# Antibody design against a nonpolar patch on SecB

This site on SecB, a protein-export chaperone from Burkholderiales, mixes nonpolar side chains with glutamines and acidic residues. An antibody Fv has to cover the former without stripping water from polar groups it cannot pair with. All structures and binding outcomes here are predictions, with no affinity measurements behind them.

Target: MSDDLTPVFQIQRVYLKDLSLEQPNSPAILTSQEQPSVDIQLGVGMEQVADGVVEVTVTATVTTKLQDKTVFLVEAKQAGIFEIRNLPEDQMGAVVGIACPQIVYPYLRGNVADVIQRAGFPPVHLAEINFQAMYEQQQAAAQ

Starting Fv: VH: EVKLVESGPELKKPGETVKISCKASGFTFTDYTINWVKQAPGKGLKWMGWIMTIVGAPTYADDFKGRFAFSLETSASTAYLQINNLKNEDTATYFCARSEIVDFGMEYWGQGTTLTVSS VL: DIVMTQAPATLSVTPGDRVSLSCRASQSVKHFLYWYQQKSHESPRLLLKYAKQLVSGIPSRFSGSGSGSDFTLTINSVEPEDVGMYYCQNGLFLSSTFGGGTKLEIK

Backbone model:
Amino acid sequence: MSDDLTPVFQIQRVYLKDLSLEQPNSPAILTSQEQPSVDIQLGVGMEQVADGVVEVTVTATVTTKLQDKTVFLVEAKQAGIFEIRNLPEDQMGAVVGIACPQIVYPYLRGNVADVIQRAGFPPVHLAEINFQAMYEQQQAAAQ
Amino acid sequence: EVKLVESGPELKKPGETVKISCKASGFTFTDYTINWVKQAPGKGLKWMGWIMTIVGAPTYADDFKGRFAFSLETSASTAYLQINNLKNEDTATYFCARSEIVDFGMEYWGQGTTLTVSS
Amino acid sequence: DIVMTQAPATLSVTPGDRVSLSCRASQSVKHFLYWYQQKSHESPRLLLKYAKQLVSGIPSRFSGSGSGSDFTLTINSVEPEDVGMYYCQNGLFLSSTFGGGTKLEIK
């Protein structure tokens, strides 16, 4: 049995790493009948935790505004801790850049929608993300 | 003991849609990846992509980005292959096969679903 | 994409012969190379993984060699039941690809 040839991928934990909600102009802004604008920014990060163990974080920042005043601001960081061993280095980038965010992202979507609803607003459902396409575009640009 | 059982043969016309099922048993469904493989009559095997069963996240081979969709019904331990806007060249046997998330050796295969698309 | 090229396309042999089937990758796949057998009207069967590692339950007459971009499947003494198609597979993440196959037949 050649354990050093067998690829390992193991999800050790998926957890909500950071969550913030701000409503800096309530209650006055809540009397408006205007439809607020929504801005969503997403980011993916990676941090090595130990030999063969990485943390992949997906961050969502949701800002809603009326004119130039913030209605609410939500920032959420969803993380996953993964054990990944016995892969070529050129394949590790793809696993961390595609598979890991794919696993983490649905939890982030749920947490963002939930906190916005608890804030007293209709939920904002983050769009589906094609992490495969994102990774492939990044690889093409780096050539 | 590990089994993948696919749905029965399909006869379709161009432009129609088909949905092929792959029911798993004998293992923890959410621990693996389900691959889809096409084999046209008299031809070799062509990998279509895979879907991670933990979260239903599909990955498609280049030739199968578009009309092809992988999905899951986790409560039924079932994976699905949907092919939209069928074309004559979609005539083939379609296999599902189990692999690990990062180990793409396909040790367990379904029996294959024969799809015939003719006008 | 990594192109997997198998040769020969057809191999006609006599039972008891030692035969070798070639698989060449257009780029290095290191040891992430898998071999399958497909008998007529059946699903493929995994024979070897990581180029050389025999899968449990597969007869010891099957063996694999090679690494990087050149690989060989060897059947030490062909039996009549070995008739069928043989495929190699690149097992790298994102773009698993099969070779075109080698047909093994008995004279």

H: and L: mark the binder's heavy and light chains; target residues have no prefix. Numbering is sequential along each chain and follows no antibody scheme.

## The helical face and neighbouring loops

Step 1, H:V55D/L:L94V, was predicted to be severely damaging relative to the start, the initial running best. H:V55 had rested on I103 and P106, and L:L94 on I98. The variant could not be placed reliably, perhaps because aspartate brought a charge onto nonpolar surface.

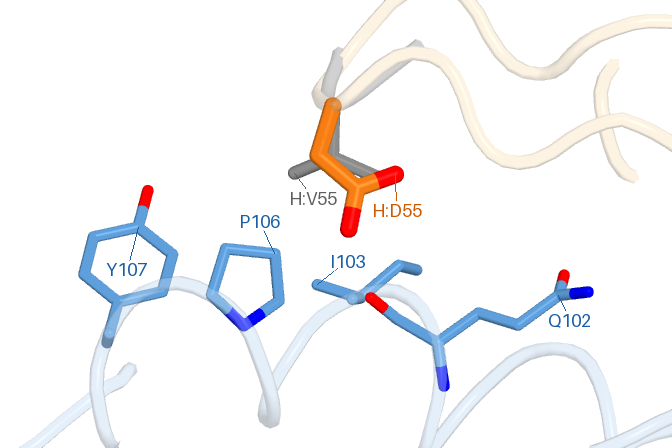
H:V55D laid onto the earlier pose near Q102, I103, P106 and Y107, with the old side chain gray, the new orange and target residues blue. Dashes in these pictures mark polar contacts in a single prediction; a bond that most other predictions lack is treated as absent in the text.

Step 2, H:M52G/H:T59I/L:H31F, was far less likely to bind, by the model. H:M52 had covered A99, Q102 and I103, H:T59 had grazed Q102 and Q132, and L:H31 had met L5. No dependable complex emerged to show which change mattered.

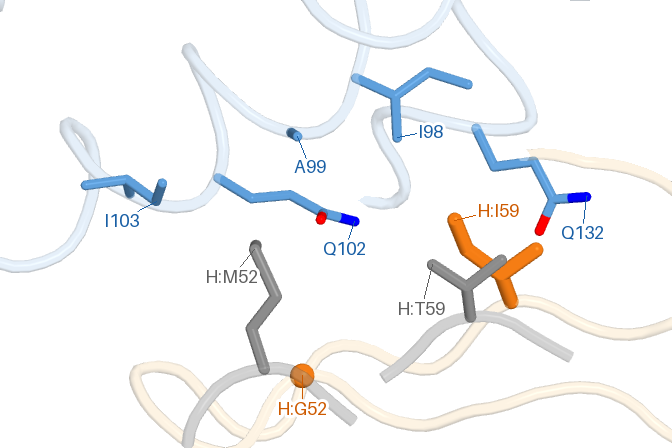
H:M52G/H:T59I beside I98, A99, Q102, I103 and Q132.

In step 3, H:P58F/H:T59G/L:F32V, the modelled interaction got weaker. H:F58 gained a backbone hydrogen bond to Q102 and H:W50 reached I98, but H:M52 left Q102. Valine lost the hold of L:F32 on P7 and P88, plausibly because prolines pack well against an aromatic face.

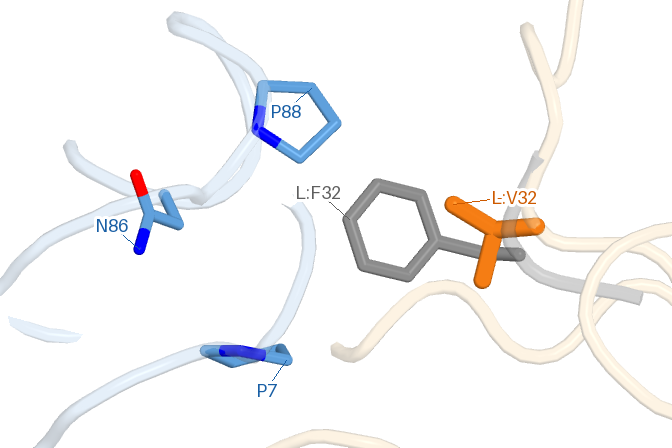
L:F32V with P7, N86 and P88.

Step 4, H:V55F/L:F32G/L:L94F, gave a much poorer predicted binder, with no trustworthy placement. Glycine removed the ring lying on P7 and P88, while the new phenylalanines may have crowded I103 and I98.

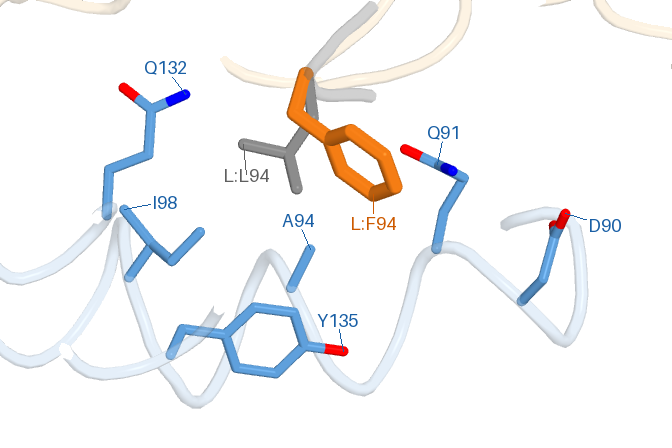
L:L94F near Q91, A94, I98 and Y135.

Step 5, H:I101L/L:F93M, was also predicted to be very damaging. H:I101 had leaned on F9, while L:F93 had covered A94, V95 and I98 and made a backbone hydrogen bond to Q91. Both replacements were nonpolar, yet no credible complex formed, suggesting that shape mattered too.

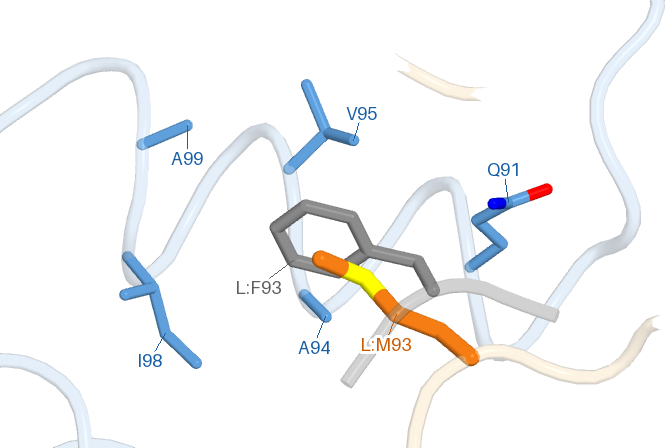
L:F93M among Q91, A94, V95, I98 and A99.

## Around I98 and the target's prolines

With step 6, H:T59I/L:L94N, the modelled interface improved, and this became the running best. H:I59 settled against I98 and Q132, while L:N94 only skimmed A94 and I98, so the heavy chain apparently took over the nonpolar cover of I98. H:V102 added V8 and L:F32 added L87, although L:K30 left P88. H:T59I had also appeared in step 2, so it did not guarantee a gain.

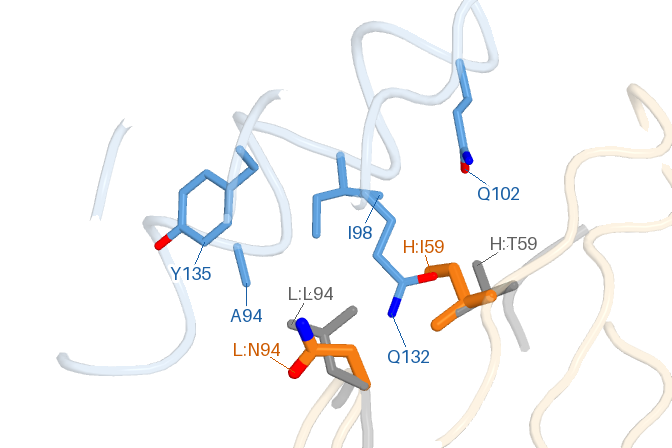
H:T59I/L:L94N around A94, I98, Q102, Q132 and Y135.

Step 7, H:A57F/L:F93K, made binding far less likely in the model, which found no convincing arrangement. Lysine probably suited the nonpolar patch under L:F93 (A94, V95, I98 and A99) poorly, and phenylalanine may have been too bulky where H:A57 met Q102.

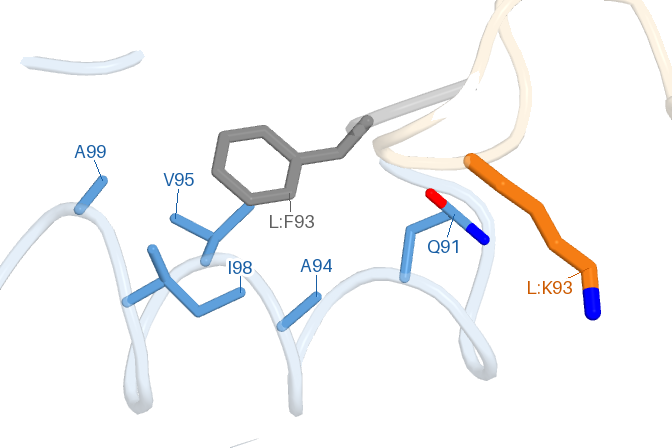
L:F93K laid onto the earlier pose, with Q91, A94, V95, I98 and A99.

Step 8, H:D103E/L:F32A/L:L92W, produced a poorer predicted binder. H:E103 lost P7, and L:A32 gave up P7, L87 and P88. L:W92 lay on D90 and Q91 instead of P88 and Q91, and H:V55 left I103 and P106. Uncovering the prolines may explain the decline.

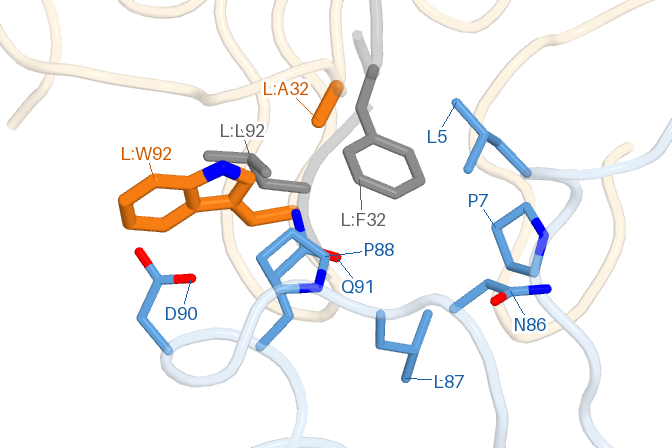
L:F32A/L:L92W beside P7, L87, P88, D90 and Q91.

In step 9, H:I59Y/L:F93M, the modelled interface deteriorated sharply. Tyrosine kept I98 and Q132, but methionine lost A94, I98 and the backbone hydrogen bond to Q91. H:V102 also slipped off P7 and V8. The contacts pointed toward L:F93M, although it was never tried alone.

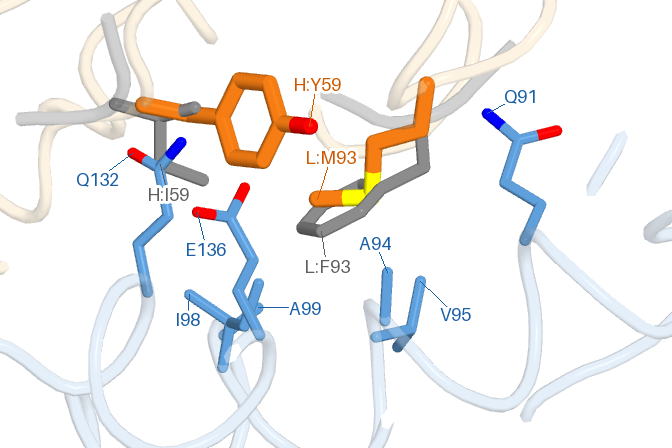
H:I59Y/L:F93M with Q91, A94, V95, I98 and Q132.

## The E89 edge and the Q102 helix

Step 10, H:T53A/L:V29G, was predicted to be advantageous and became the running best. Neither original residue had a stable target contact, and L:G29 merely brushed E89. However, L:K30 gained hydrogen bonds to the backbones of L87 and E89, and H:F104 reached P88, while L:H31 released L5 and H:V55 released P106. Glycine's flexibility may have let the light-chain loop resettle.

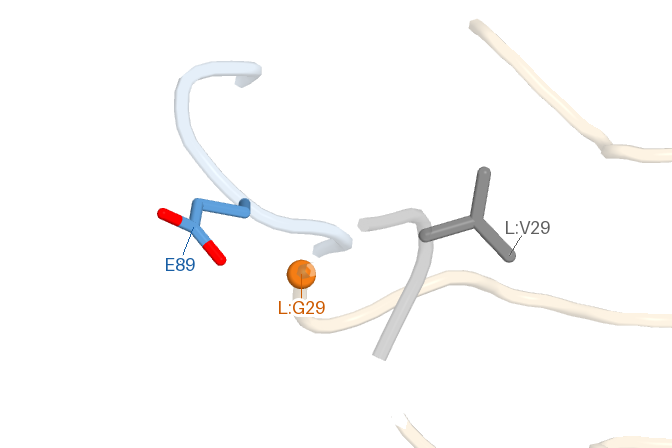
L:V29G near E89, with the old binder laid onto the new pose.

After step 11, H:I54T/H:P58Q, the modelled interaction was much weaker. Threonine lost light contact with I11 and I103. H:Q58 made a backbone hydrogen bond to Q102, but H:M52 left A99 and Q102, and H:V102 left V95. The resemblance to step 3 suggested that the proline helped shape its loop.

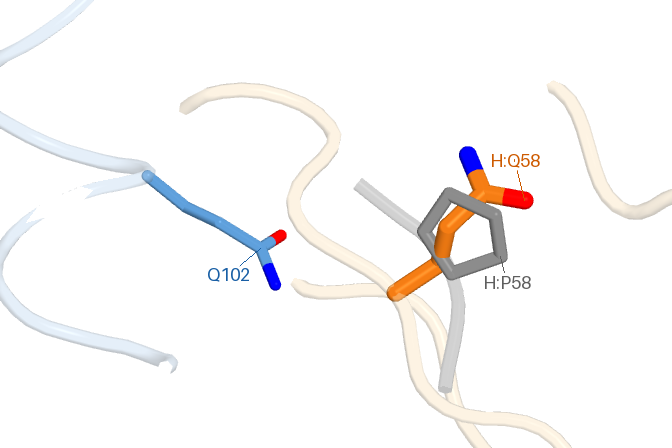
H:P58Q next to Q102.

Step 12, L:G29E/L:N94D, was predicted to be damaging. Aspartate replaced a lightly touching neutral amide with a negative charge near E136, probably causing repulsion. L:E29 did not keep glycine's faint contact with the acidic E89, and L:K30 lost its hydrogen bonds to L87 and E89.

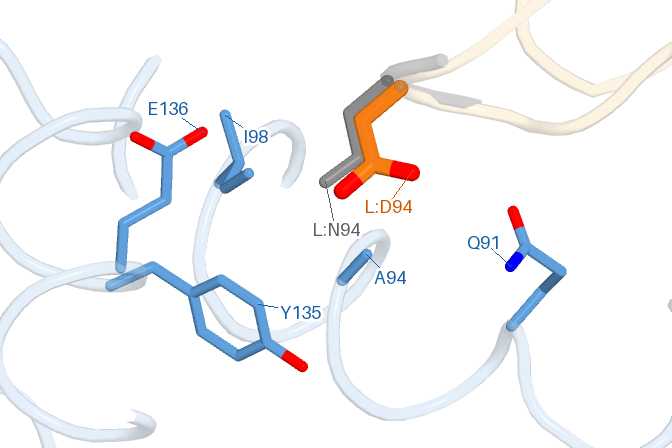
L:N94D with Q91, A94, I98, Y135 and E136.

Step 13, H:M52H/H:V55W/L:G29D, yielded a far poorer predicted binder. Tryptophan engaged A99 and I103, where valine had only grazed the surface, but the more polar histidine kept none of methionine's packing, and L:D29 had no lasting contact. H:A57 lost Q102 and H:I59 lost I98, as though the large ring had displaced the loop.

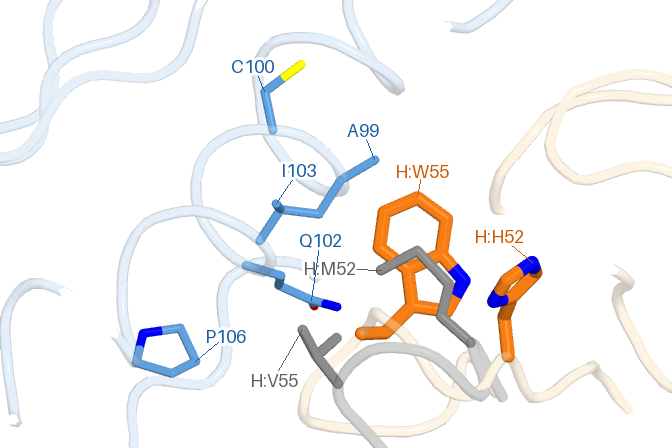
H:M52H/H:V55W beside A99, Q102, I103 and P106.

## The surface from P88 to A99

With step 14, H:M52F/L:F32D/L:L92Y, the modelled interface deteriorated greatly. H:F52 retained only A99 and L:D32 only P88, while L:Y92 stayed on Q91. L:K30 lost hydrogen bonds to L87 and E89. A carboxylate was probably a poor substitute for a ring against P7 and L87, and new contacts with Q91 and I98 did not compensate.

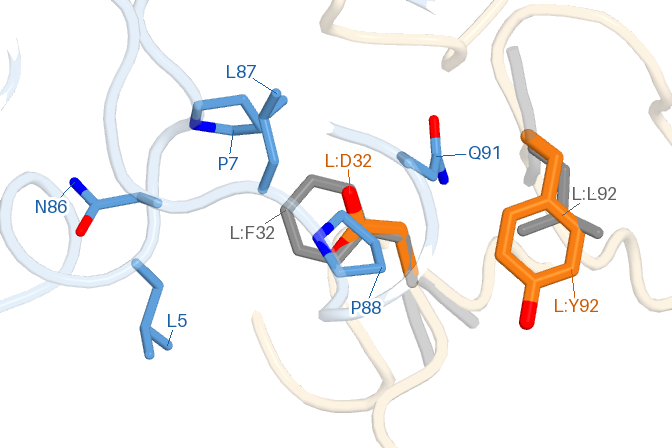
L:F32D/L:L92Y near P7, L87, P88 and Q91.

Step 15, H:M52G/L:H31F/L:L92G, gave a better predicted binder and a new running best. H:G52 surrendered methionine's contacts, L:F31 just reached P88, and L:G92 eased off Q91. H:V55 now lay on A99, and L:K30 met D90 and made a backbone hydrogen bond to Q91, although H:I59 lost I98 and H:F104 lost P88. The glycines may have made room for their neighbours. Both H:M52G and L:H31F had appeared in step 2, so their value seemed to depend on the surrounding sequence.

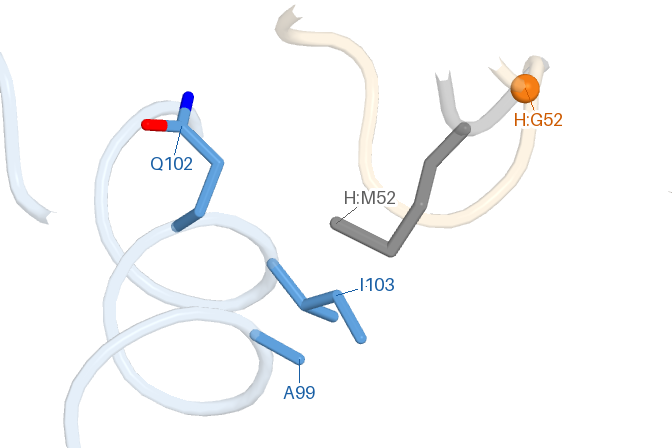
H:M52G with A99, Q102 and I103.

Step 16, H:I59W/H:I101K/L:F93L, was much less likely to bind, by the model, and had no reliable pose. It added bulk where H:I59 met Q132, put a charge where H:I101 met F9, and removed the ring from the patch around V95. Any of these could have contributed.

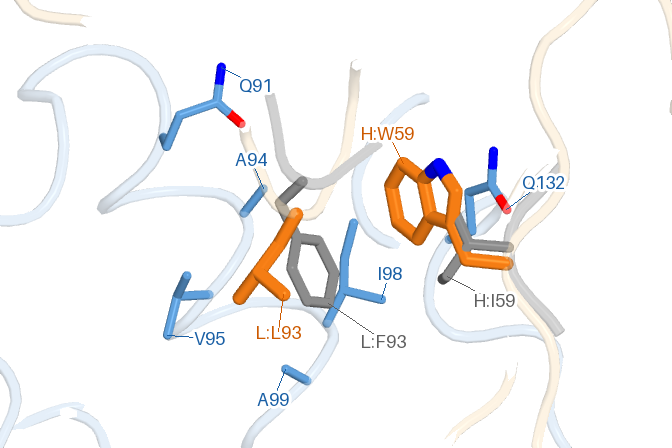
H:I59W/L:F93L among Q91, V95, I98, A99 and Q132.

## The whole interface

The best design came from step 15 and was a far better predicted binder than the start. It carried H:M52G/H:T53A/H:T59I and L:V29G/L:H31F/L:L92G/L:L94N.

Final Fv: VH: EVKLVESGPELKKPGETVKISCKASGFTFTDYTINWVKQAPGKGLKWMGWIGAIVGAPIYADDFKGRFAFSLETSASTAYLQINNLKNEDTATYFCARSEIVDFGMEYWGQGTTLTVSS VL: DIVMTQAPATLSVTPGDRVSLSCRASQSGKFFLYWYQQKSHESPRLLLKYAKQLVSGIPSRFSGSGSGSDFTLTINSVEPEDVGMYYCQNGGFNSSTFGGGTKLEIK

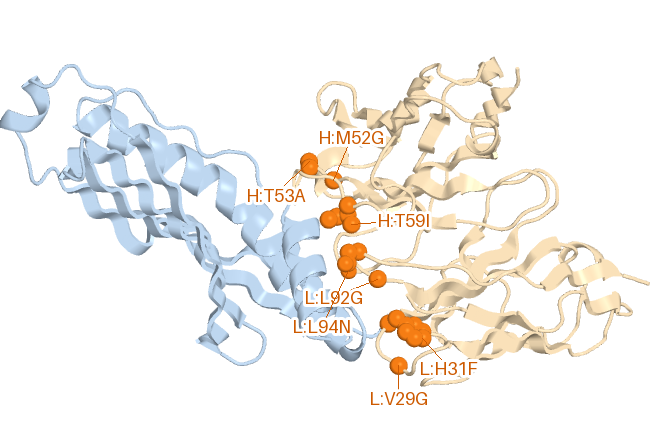
The final complex, with the target pale blue, the binder pale orange and side chains that differ from the start as orange spheres.

No change was tested alone, so preferences at individual positions remained inferences. The predictions favored phenylalanine at two places: L:F93 on A94, V95, I98 and A99, and L:F32 on P7, L87 and P88. Every variant that replaced either fared worse. They also favored compact nonpolar side chains: H:I101 on F9, H:V102 across P7, V8, F9, L87 and V95, H:V55 and H:A57 around Q102, and H:I59 on Q132.

Polar contacts completed the modelled site. H:Y60 made a backbone hydrogen bond to Q132, as did L:K30 and L:F93 to Q91. E136 formed a salt bridge with H:K65 and a hydrogen bond with the neutral L:N94, though it stayed close to the like-charged H:D62, which was never varied.

In this background, the predictions favored glycine at H:52, L:29 and L:92, and keeping H:P58. They went against designs with acids at L:29, L:32, L:94 or H:55, lysine on the nonpolar patches, or large aromatic rings at H:55, H:57 or H:59.